Mutational analysis of a nanobody designed against an RsmD-family RNA methyltransferase

The target was an RsmD-family RNA methyltransferase from Solidesulfovibrio.

Target sequence: MRIIGGRLGGRVIKVIDSPGLRPATGRVREALFSMLAARGALFHGARVLDCYAGAGSVGIEALSRGAGKAVFIERSPAVAKVLKENLRGLGLGPDVAQVVEADVVKALGRLSGGYFDLIAIDPPYGQDLLPPTLAKIAALDLIAPGGIVVAEIEAGLDLPETAVPPVFDCLTDRTYGQTRIILWTPRNPASPSTPEPSIP

Starting nanobody, numbered sequentially: QVQLQESGGGLVQAGGSLRLSCAASGSISSFAYMDWDRQAPGKQRELVATIYSKGLTFYADSVKGRFTISRDNAKNTVYLQMNSLKPEDTAVYYCNAVEAKSRGSRPSYWGQGTQVTVSS

Modelled complex:
């Protein structure tokens, strides 16, 4: 798999062929990062959380494009080893790329108090992992104001409105072949009330 | 602005232990994470350990199992317990803290560093 853009563009990373995983095409990853760039999500120094990281394609692409730090959550030790090898081969040290070998929901609970500018959720298909992951991100307030949460899911998946926390506004929901990409942002709190005029 | 002050460095024989402290002039509970970094002579600065606000820790491979990062919010202090020290651990150790609530800008604060020297 090739990194598409940024300072590592053209570099190759290893992948693991696993049951239930469907590698995003270069076209799908290019579309995702084009949408993120258009919305300013990949500013220099952005903090990135890659849930269900796999071989690291999303978090690594974000780092290549100027993100300042990425945290990768990967439950499988074998997959995490490949991810760490990819990061080392690219010269991405622990100062910018940290791998957490843990269940996603448990790891998110230990990250509360940190704020991310981009959170990517690319769960394995068929396990209904998106709703509990979204719920945890919302409950722990992990996304920074103006940040973006991205889901990459099966095109045919029915995602009821009740599965999306009310704090998240949908920015884009598009299908690219067999892949559906949804972007959300946290709702701004109500603007402070204009002060009433003082009585002289 | 938060100020960070490291202490606890010194000279120690290989196999020994030291505990570094990073005292903050303000609350550390508002930071997304705090790091210990080190820089040996002629080498690039490298991350040693990270602690996130809810206790997730991360360690560089070179120190795993020997170093422990911890925090005490009541004292606004982060610690690095360094055990089984090796001459390769000789470096200036820096504390760093990064704020959580900023889009675009991520204010960070660095201490002045404390020297750790491990003799054979």
């Amino acid at each position: 798999m090739r990194i598409i853009g940024g300072r590592l563009g053209g570099r190759v990373i290893k992948v693991i062929d696993s049951p239930g995983l469907r590698p995003a095409t270069g076209r799908v990853r290019e579309a995702l990062f084009s949408m993120l760039a258009a919305r300013g999500a990949l500013f220099h120094g952005a903090r990135v959380l890659d849930c269900y990281a796999g071989a690291g394609s999303v978090g690594i692409e974000a780092l290549s494009r100027g993100a300042g730090k990425a945290v990768f959550i990967e439950r499988s030790p074998a997959v995490a080893k490949v991810l760490k090898e990819n990061l080392r081969g690219l010269g991405l040290g622990p100062d910018v790329a940290q791998v957490v070998e843990a269940d996603v929901v448990k790891a998110l609970g230990r990250l509360s108090g940190g704020y991310f500018d981009l959170i990517a959720i690319d769960p394995p298909y068929g396990q209904d992992l998106l709703p509990p992951t979204l719920a945890k991100i919302a409950a722990l307030d992990l996304i920074a104001p103006g940040g973006i949460v991205v889901a990459e899911i099966e095109a045919g998946l029915d995602l009821p409105e009740t599965a999306v926390p009310p704090v998240f506004d949908c920015l884009t929901d598009r299908t690219y072949g067999q892949t559906r990409i949804i972007l959300w942002t946290p709702r701004n709190p109500a603007s402070p009330s204009t002060p009433e005029p003082s009585i002289p | 602005q938060v100020q960070l002050q490291e202490s606890g460095g010194g000279l120690v024989q290989a196999g020994g232990s030291l505990r570094l402290s990073c005292a903050a002039s303000g609350s550390i509970s508002s930071f997304a994470y705090m790091d210990w970094d080190r820089q040996a002579p002629g080498k690039q600065r490298e991350l040693v350990a990270t602690i996130y606000s809810k206790g997730l820790t991360f360690y560089a491979d070179s120190v795993k199992g020997r170093f422990t990062i911890s925090r005490d919010n009541a004292k606004n202090t982060v610690y690095l317990q360094m055990n089984s020290l090796k001459p390769e651990d000789t470096a200036v150790y820096y504390c760093n803290a990064v704020e959580a609530k900023s889009r675009g800008s991520r204010p960070s604060y660095w201490g002045q560093g404390t020297q750790v020297t491990v003799s054979s």

Binding was never measured, and all structures and outcomes below are computational predictions.

1. The G55N/L56I/F58V/R106Y variant was predicted to bind far less tightly than the starting design, which was retained. No reliable pose emerged. In the binder's CDR2, Gly55 had made a backbone hydrogen bond to target Arg110, Leu56 had rested against target Val100, Arg110 and Leu111, and Phe58 against target Pro94 and Gln98. In CDR3, Arg106 had bonded to the backbone of target Gly45. The β-branched replacements may have fitted their surfaces poorly, although no mutation was tested alone.

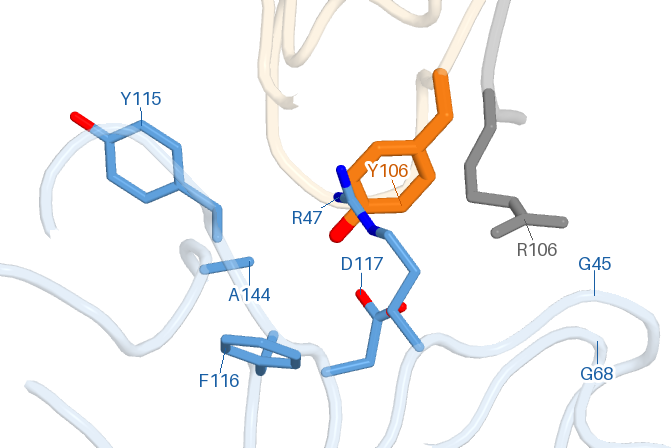
R106Y overlaid on the earlier pose near target Gly45 and Arg47, with the old side chain gray, the new one orange and target residues blue. The close-ups each come from a single predicted structure, whose polar contacts are dashed; the text counts only contacts that most of the models share.

2. The F31R/Y52I/F58Y/R103K mutations severely compromised predicted affinity and were discarded. The complex could not be modelled with confidence. Binder Tyr52 had hydrogen-bonded to target Lys69 and Gln98 while contacting Leu111, and isoleucine cannot form such side-chain bonds. The Phe58 contacts and the bonds from binder Arg103 to the backbone of target Gly40 and Gly146 were also at stake, whereas Phe31 in CDR1 had no stable partner.

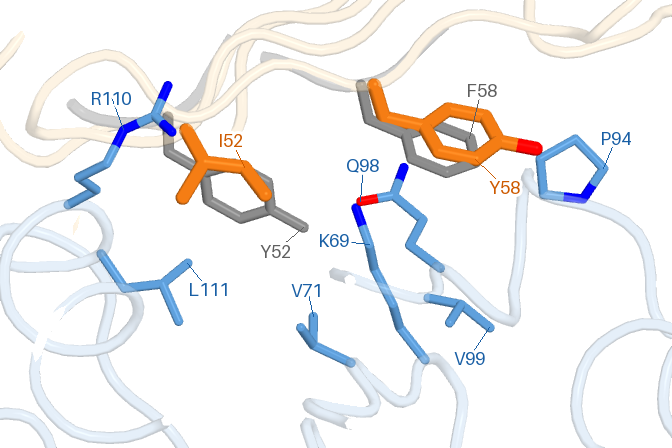
Y52I and F58Y overlaid on the earlier pose near target Lys69, Pro94 and Gln98.

3. Against the starting design, A32F/S53D/L56K likely lost heavily on binding and was not kept. Its placement was uncertain. Binder Ala32 had only grazed target Tyr115, as Ser53 had target Ser112 and Gly113. Lysine at 56 would bring a positive charge to a largely nonpolar patch beside target Arg110, a plausible source of the loss.

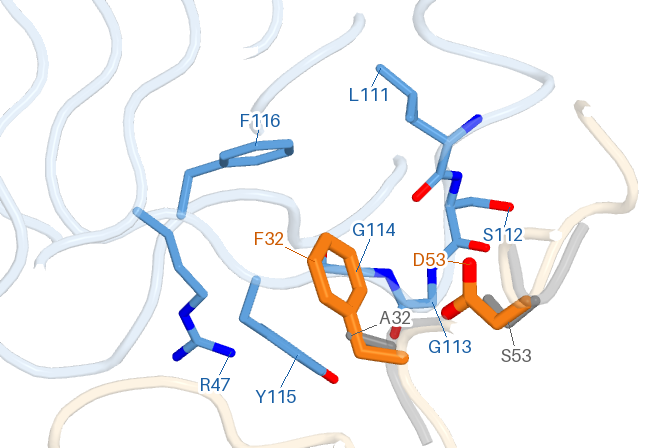
A32F and S53D overlaid on the earlier pose near target Ser112, Gly113 and Tyr115.

4. For S53G/E99R/R106Q, predicted binding was higher, and this variant became the best design so far. Gly53 formed a backbone hydrogen bond to target Ser112, which serine had merely brushed, and binder Lys54 gained a main-chain bond with target Arg110. Glycine may have let CDR2 settle closer. In CDR3, neither Arg99 nor Gln106 held a stable contact. Removing Arg106 sacrificed its bond to target Gly45 but may have relieved repulsion from target Arg47.

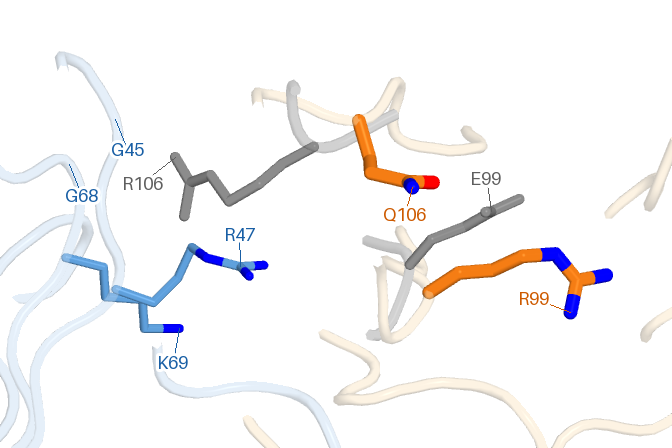
R106Q and E99R near target Gly45, Arg47 and Lys69.

5. The A32T/Y33L/G55A variant was predicted to form a much weaker complex than the best design so far and was rejected. It had no dependable pose. In CDR1, Ala32 had contacted target Tyr115 and bonded through its backbone to Ser112, while Tyr33 had lain against target Lys69 and Tyr115. Gly55 had shared a main-chain bond with target Arg110, possibly in a conformation that tolerates no side chain.

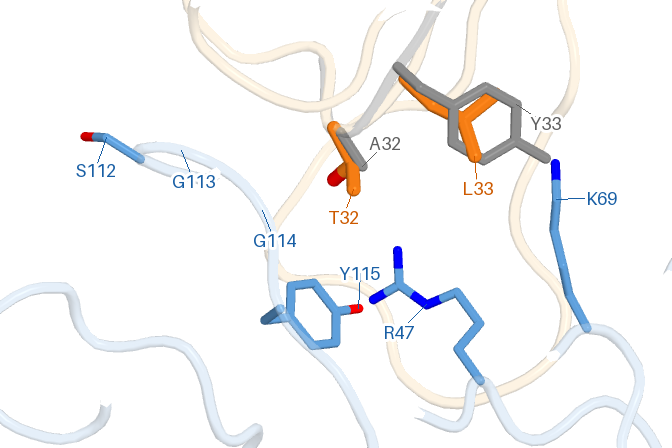
A32T and Y33L near target Lys69, Ser112 and Tyr115.

6. The Y33V/T50S/S102G mutations boosted predicted affinity and were carried forward. Val33 gave up the contact with target Lys69 but kept that with Tyr115, which binder Tyr52 now also reached. The smaller residue may have made room for this arrangement. In CDR2, Ser50 preserved threonine's hydrogen bond to target Gln98, and in CDR3, Gly102 remained peripheral, just reaching target Pro145.

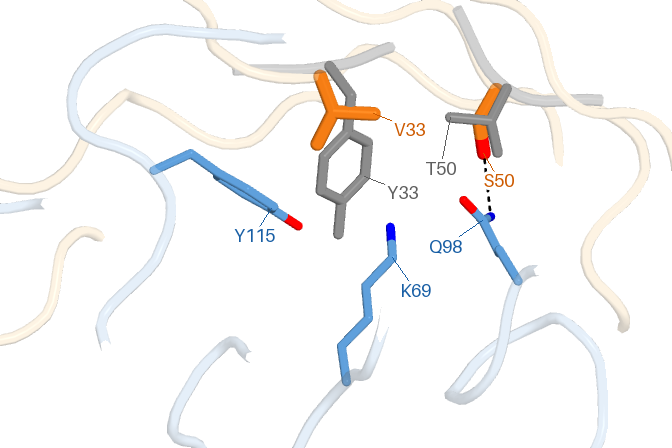
Y33V and T50S near target Lys69, Gln98 and Tyr115.

7. Against the best design so far, A32S/S50E/Y52W likely lost substantially on binding and was set aside. No credible complex was obtained. Tryptophan lacks the hydroxyl with which Tyr52 presumably bonded to target Lys69 and Gln98, and glutamate may have been too long to replace Ser50 beside Gln98. Serine at 32 also added polarity where alanine had met the ring of target Tyr115.

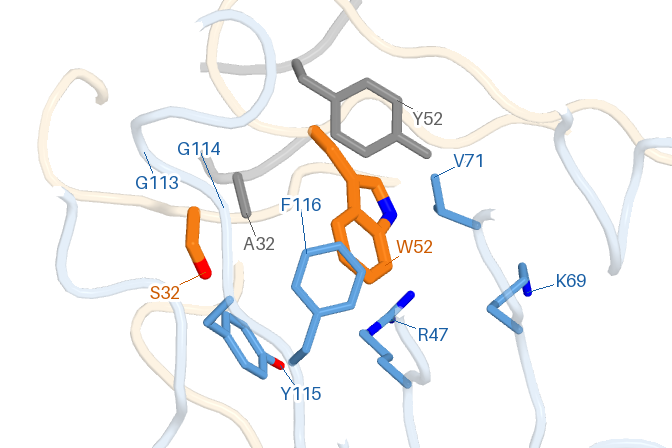
Y52W and A32S near target Lys69, Val71 and Tyr115.

8. For Y52P/L56V/R99Y, predicted binding was much lower, and the variant was dropped. Its pose was unresolved. Proline removed the ring and hydroxyl of binder Tyr52, while valine shortened a side chain that had spanned target Val100, Ala107, Arg110 and Leu111. These changes seemed likelier causes than the replacement of Arg99, which had scarcely reached target Arg47.

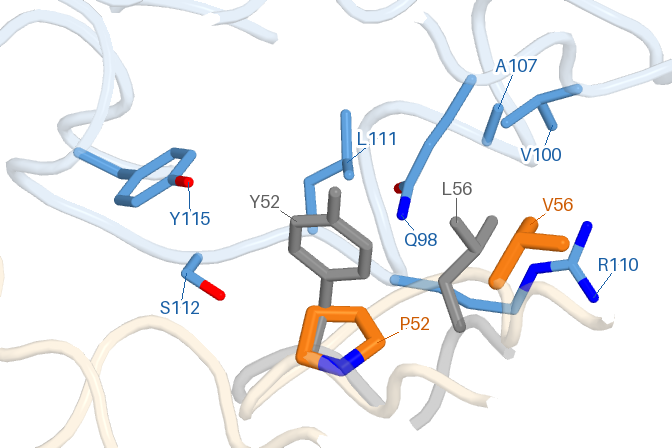
L56V and Y52P overlaid on the earlier pose near target Gln98, Val100 and Leu111.

9. The G53K/G102S/Q106E variant was predicted to bind less tightly than the best design so far and was not adopted. Lys53 kept the backbone bond to target Ser112 and added packing there, but binder Leu56 lost contact with target Ala107. Ser102 made only glancing contacts, and Glu106, despite its complementary charge, formed no salt bridge with target Arg47. A slight displacement of CDR2 might have contributed, but the contacts did not clearly explain the decline.

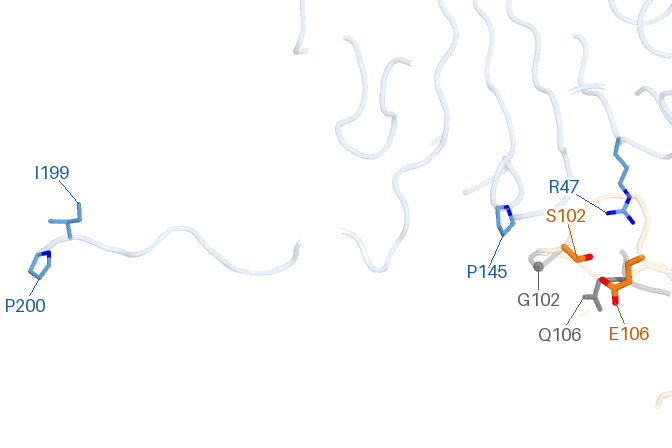
G102S and Q106E near target Arg47 and Pro145.

10. The S50T/K54G/K101L/P107Y mutations raised predicted affinity, giving a new best design so far. Thr50 retained the bond to target Gln98, whereas Gly54 lost lysine's packing and main-chain bond around target Arg110. Leu101 forfeited a salt bridge with target Asp117 and a main-chain bond with Gly114, but removed a positive charge beside Arg47. Position 107 remained without a stable contact. Elsewhere in CDR3, Ala100 now met target Tyr115, and Arg103 and Ser105 gained backbone hydrogen bonds with target Asp117 and Arg47, respectively. A reseated loop may therefore have outweighed the losses.

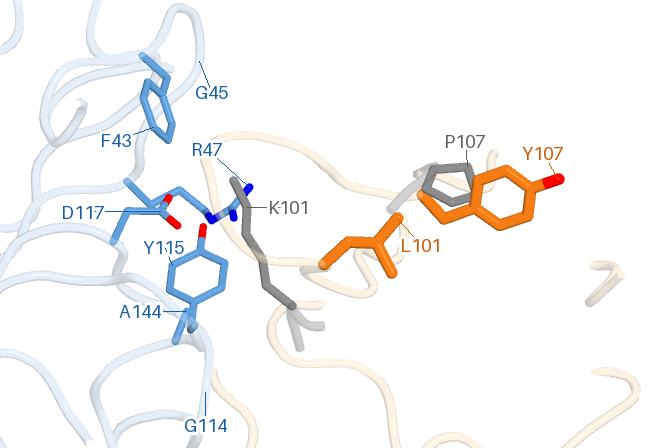
K101L and P107Y near target Arg47, Tyr115 and Asp117.

11. Against the best design so far, G55V/L56D/A100G likely lost by a wide margin on binding and was discarded. The binder could not be placed reliably. Valine added bulk where Gly55 had bonded to the main chain of target Arg110, and glycine removed the Ala100 methyl group from beside target Tyr115. Aspartate at 56, although opposite in charge to Arg110, probably suited target Val100 and Leu111 poorly.

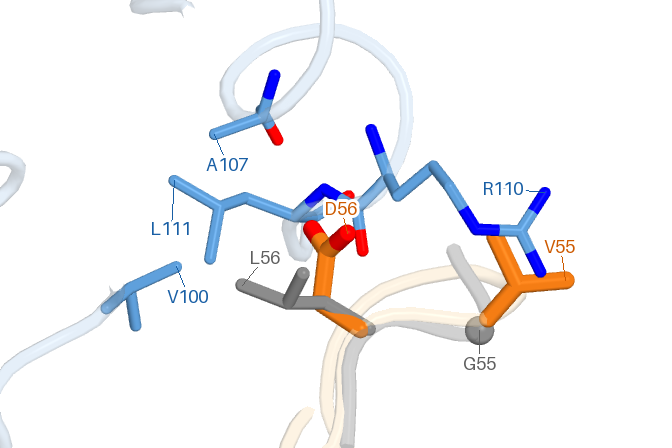
L56D and G55V overlaid on the earlier pose near target Val100, Arg110 and Leu111.

12. For G53S/F58V/G104N/S105D, predicted binding fell sharply, and the mutations were not retained. The binder shifted, leaving none of the new residues in stable contact. Phe58 had covered target Pro94 and Gln98, while Gly104 and Ser105 had made backbone bonds with target Asp117 and Arg47. Framework Leu47 also left target Pro94, and the bonds from binder Arg103 and Gln106 disappeared. Both loops had apparently lost their footing.

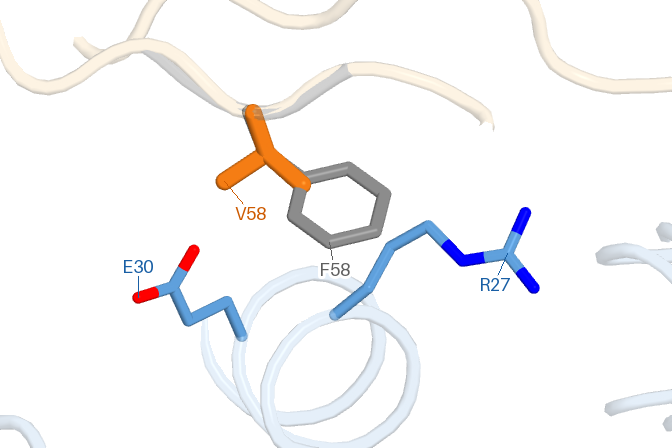
F58V near target Arg27 and Glu30, with the old binder overlaid on the new pose.

13. The A100F/G102E/Q106W variant was predicted to bind far more weakly than the best design so far and was rejected. The pose moved. Phe100 lost alanine's contact with target Tyr115, Glu102 found no stable partner, and Trp106 lay against target Arg47 where glutamine had hydrogen-bonded. The backbone bonds from binder residues 103–105 to target Asp117 and Arg47 were lost, suggesting that the larger side chains had displaced CDR3.

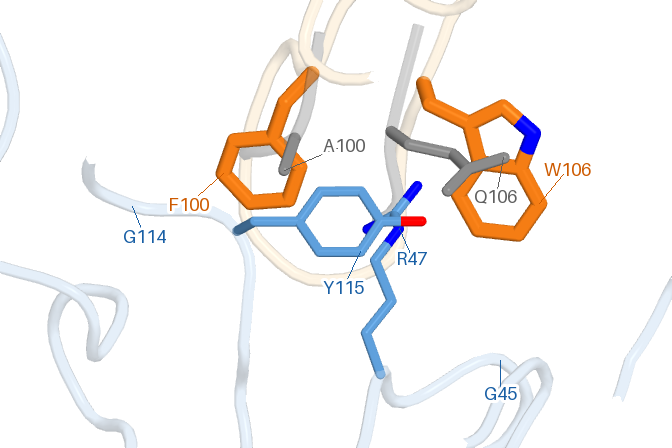
Q106W and A100F near target Arg47, Gly114 and Tyr115.

14. The Y52K/L56G/L101I mutations greatly reduced predicted affinity and were abandoned. No trustworthy pose remained. Lysine replaced the tyrosine bonded to target Lys69 with a like charge, and glycine removed the leucine covering target Val100 and Leu111. Binder Leu101 had only skimmed target Arg47, so its replacement probably mattered less.

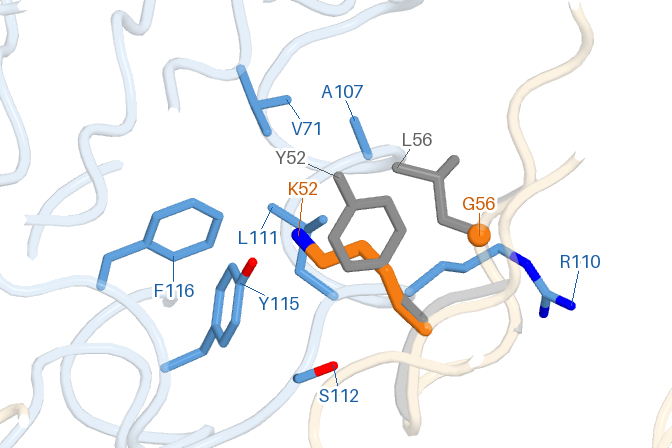
Y52K and L56G overlaid on the earlier pose near target Val71, Leu111 and Tyr115.

15. Against the best design so far, G53L/G55Q/L56M/R103L likely lost considerably on binding and was not kept. Its binding mode was undetermined. Large side chains replaced CDR2 glycines near target Ser112 and Arg110, and Arg103, which had contacted target Phe43, was removed. Methionine kept position 56 hydrophobic, but the accompanying mutations obscured its own effect.

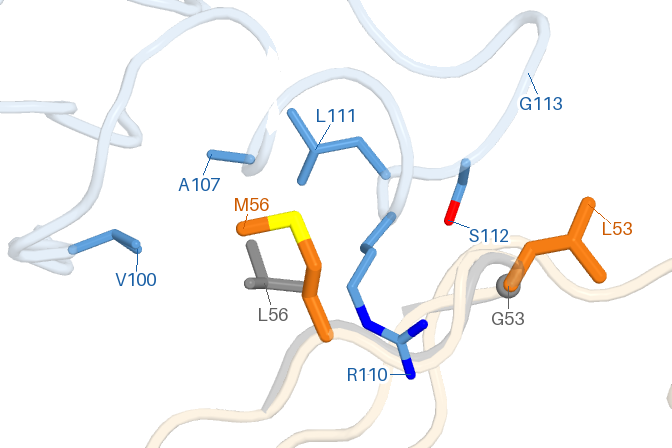
L56M and G53L overlaid on the earlier pose near target Val100, Arg110 and Ser112.

16. For G54V/G55S/L56Y, predicted binding was far lower, and the variant was set aside. It yielded no convincing pose. Binder Gly54 had lightly touched target residues 110–112, and Gly55 and Leu56 had bonded to the main chain of target Arg110. Enlarging all three residues may have prevented this close approach.

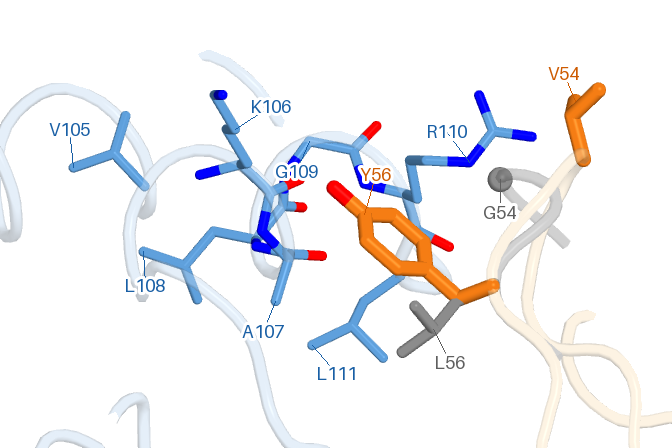
L56Y and G54V overlaid on the earlier pose near target Ala107, Arg110 and Leu111.

The best design overall was variant 10, which carried Y33V/S53G/K54G/E99R/K101L/S102G/R106Q/P107Y. It had a confidently modelled interface and was predicted to bind far better than the starting design.

Final sequence: QVQLQESGGGLVQAGGSLRLSCAASGSISSFAVMDWDRQAPGKQRELVATIYGGGLTFYADSVKGRFTISRDNAKNTVYLQMNSLKPEDTAVYYCNAVRALGRGSQYSYWGQGTQVTVSS

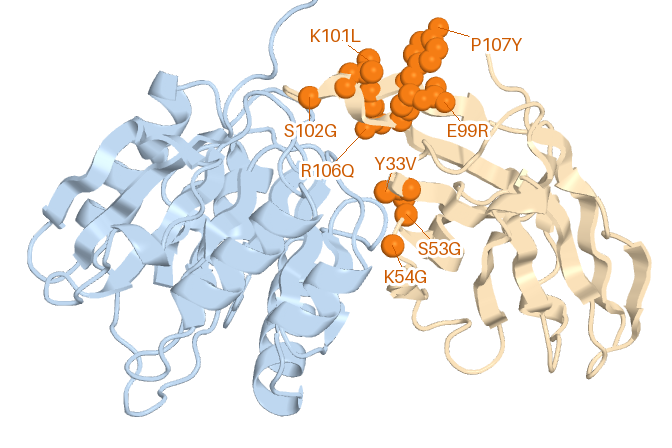
The final complex, with the target pale blue, the binder pale orange and side chains differing from the start as orange spheres.

The predictions favored an interface centered on CDR2: tyrosine at binder position 52 to bond with target Lys69 and Gln98, glycine at 55 against target Arg110, and leucine at 56 over target Val100 and Leu111. Threonine or serine at 50 served target Gln98, while Phe58 and framework Leu47 covered target Pro94. Small nonpolar residues at 32, 33 and 100 suited target Tyr115. In CDR3, the preferred arrangement had backbone bonds from residues 103–105 to target Asp117 and Arg47, with neutral glutamine at 106 also bonding to Arg47.

Every variant that replaced Tyr52, Gly55 or Leu56 lost its reliable pose. The predictions also disfavored bulk at binder positions 53, 100 and 102 and appeared to disfavor positive charge at 101 and 106, beside target Arg47. Because mutations were always combined, these preferences remained inferences.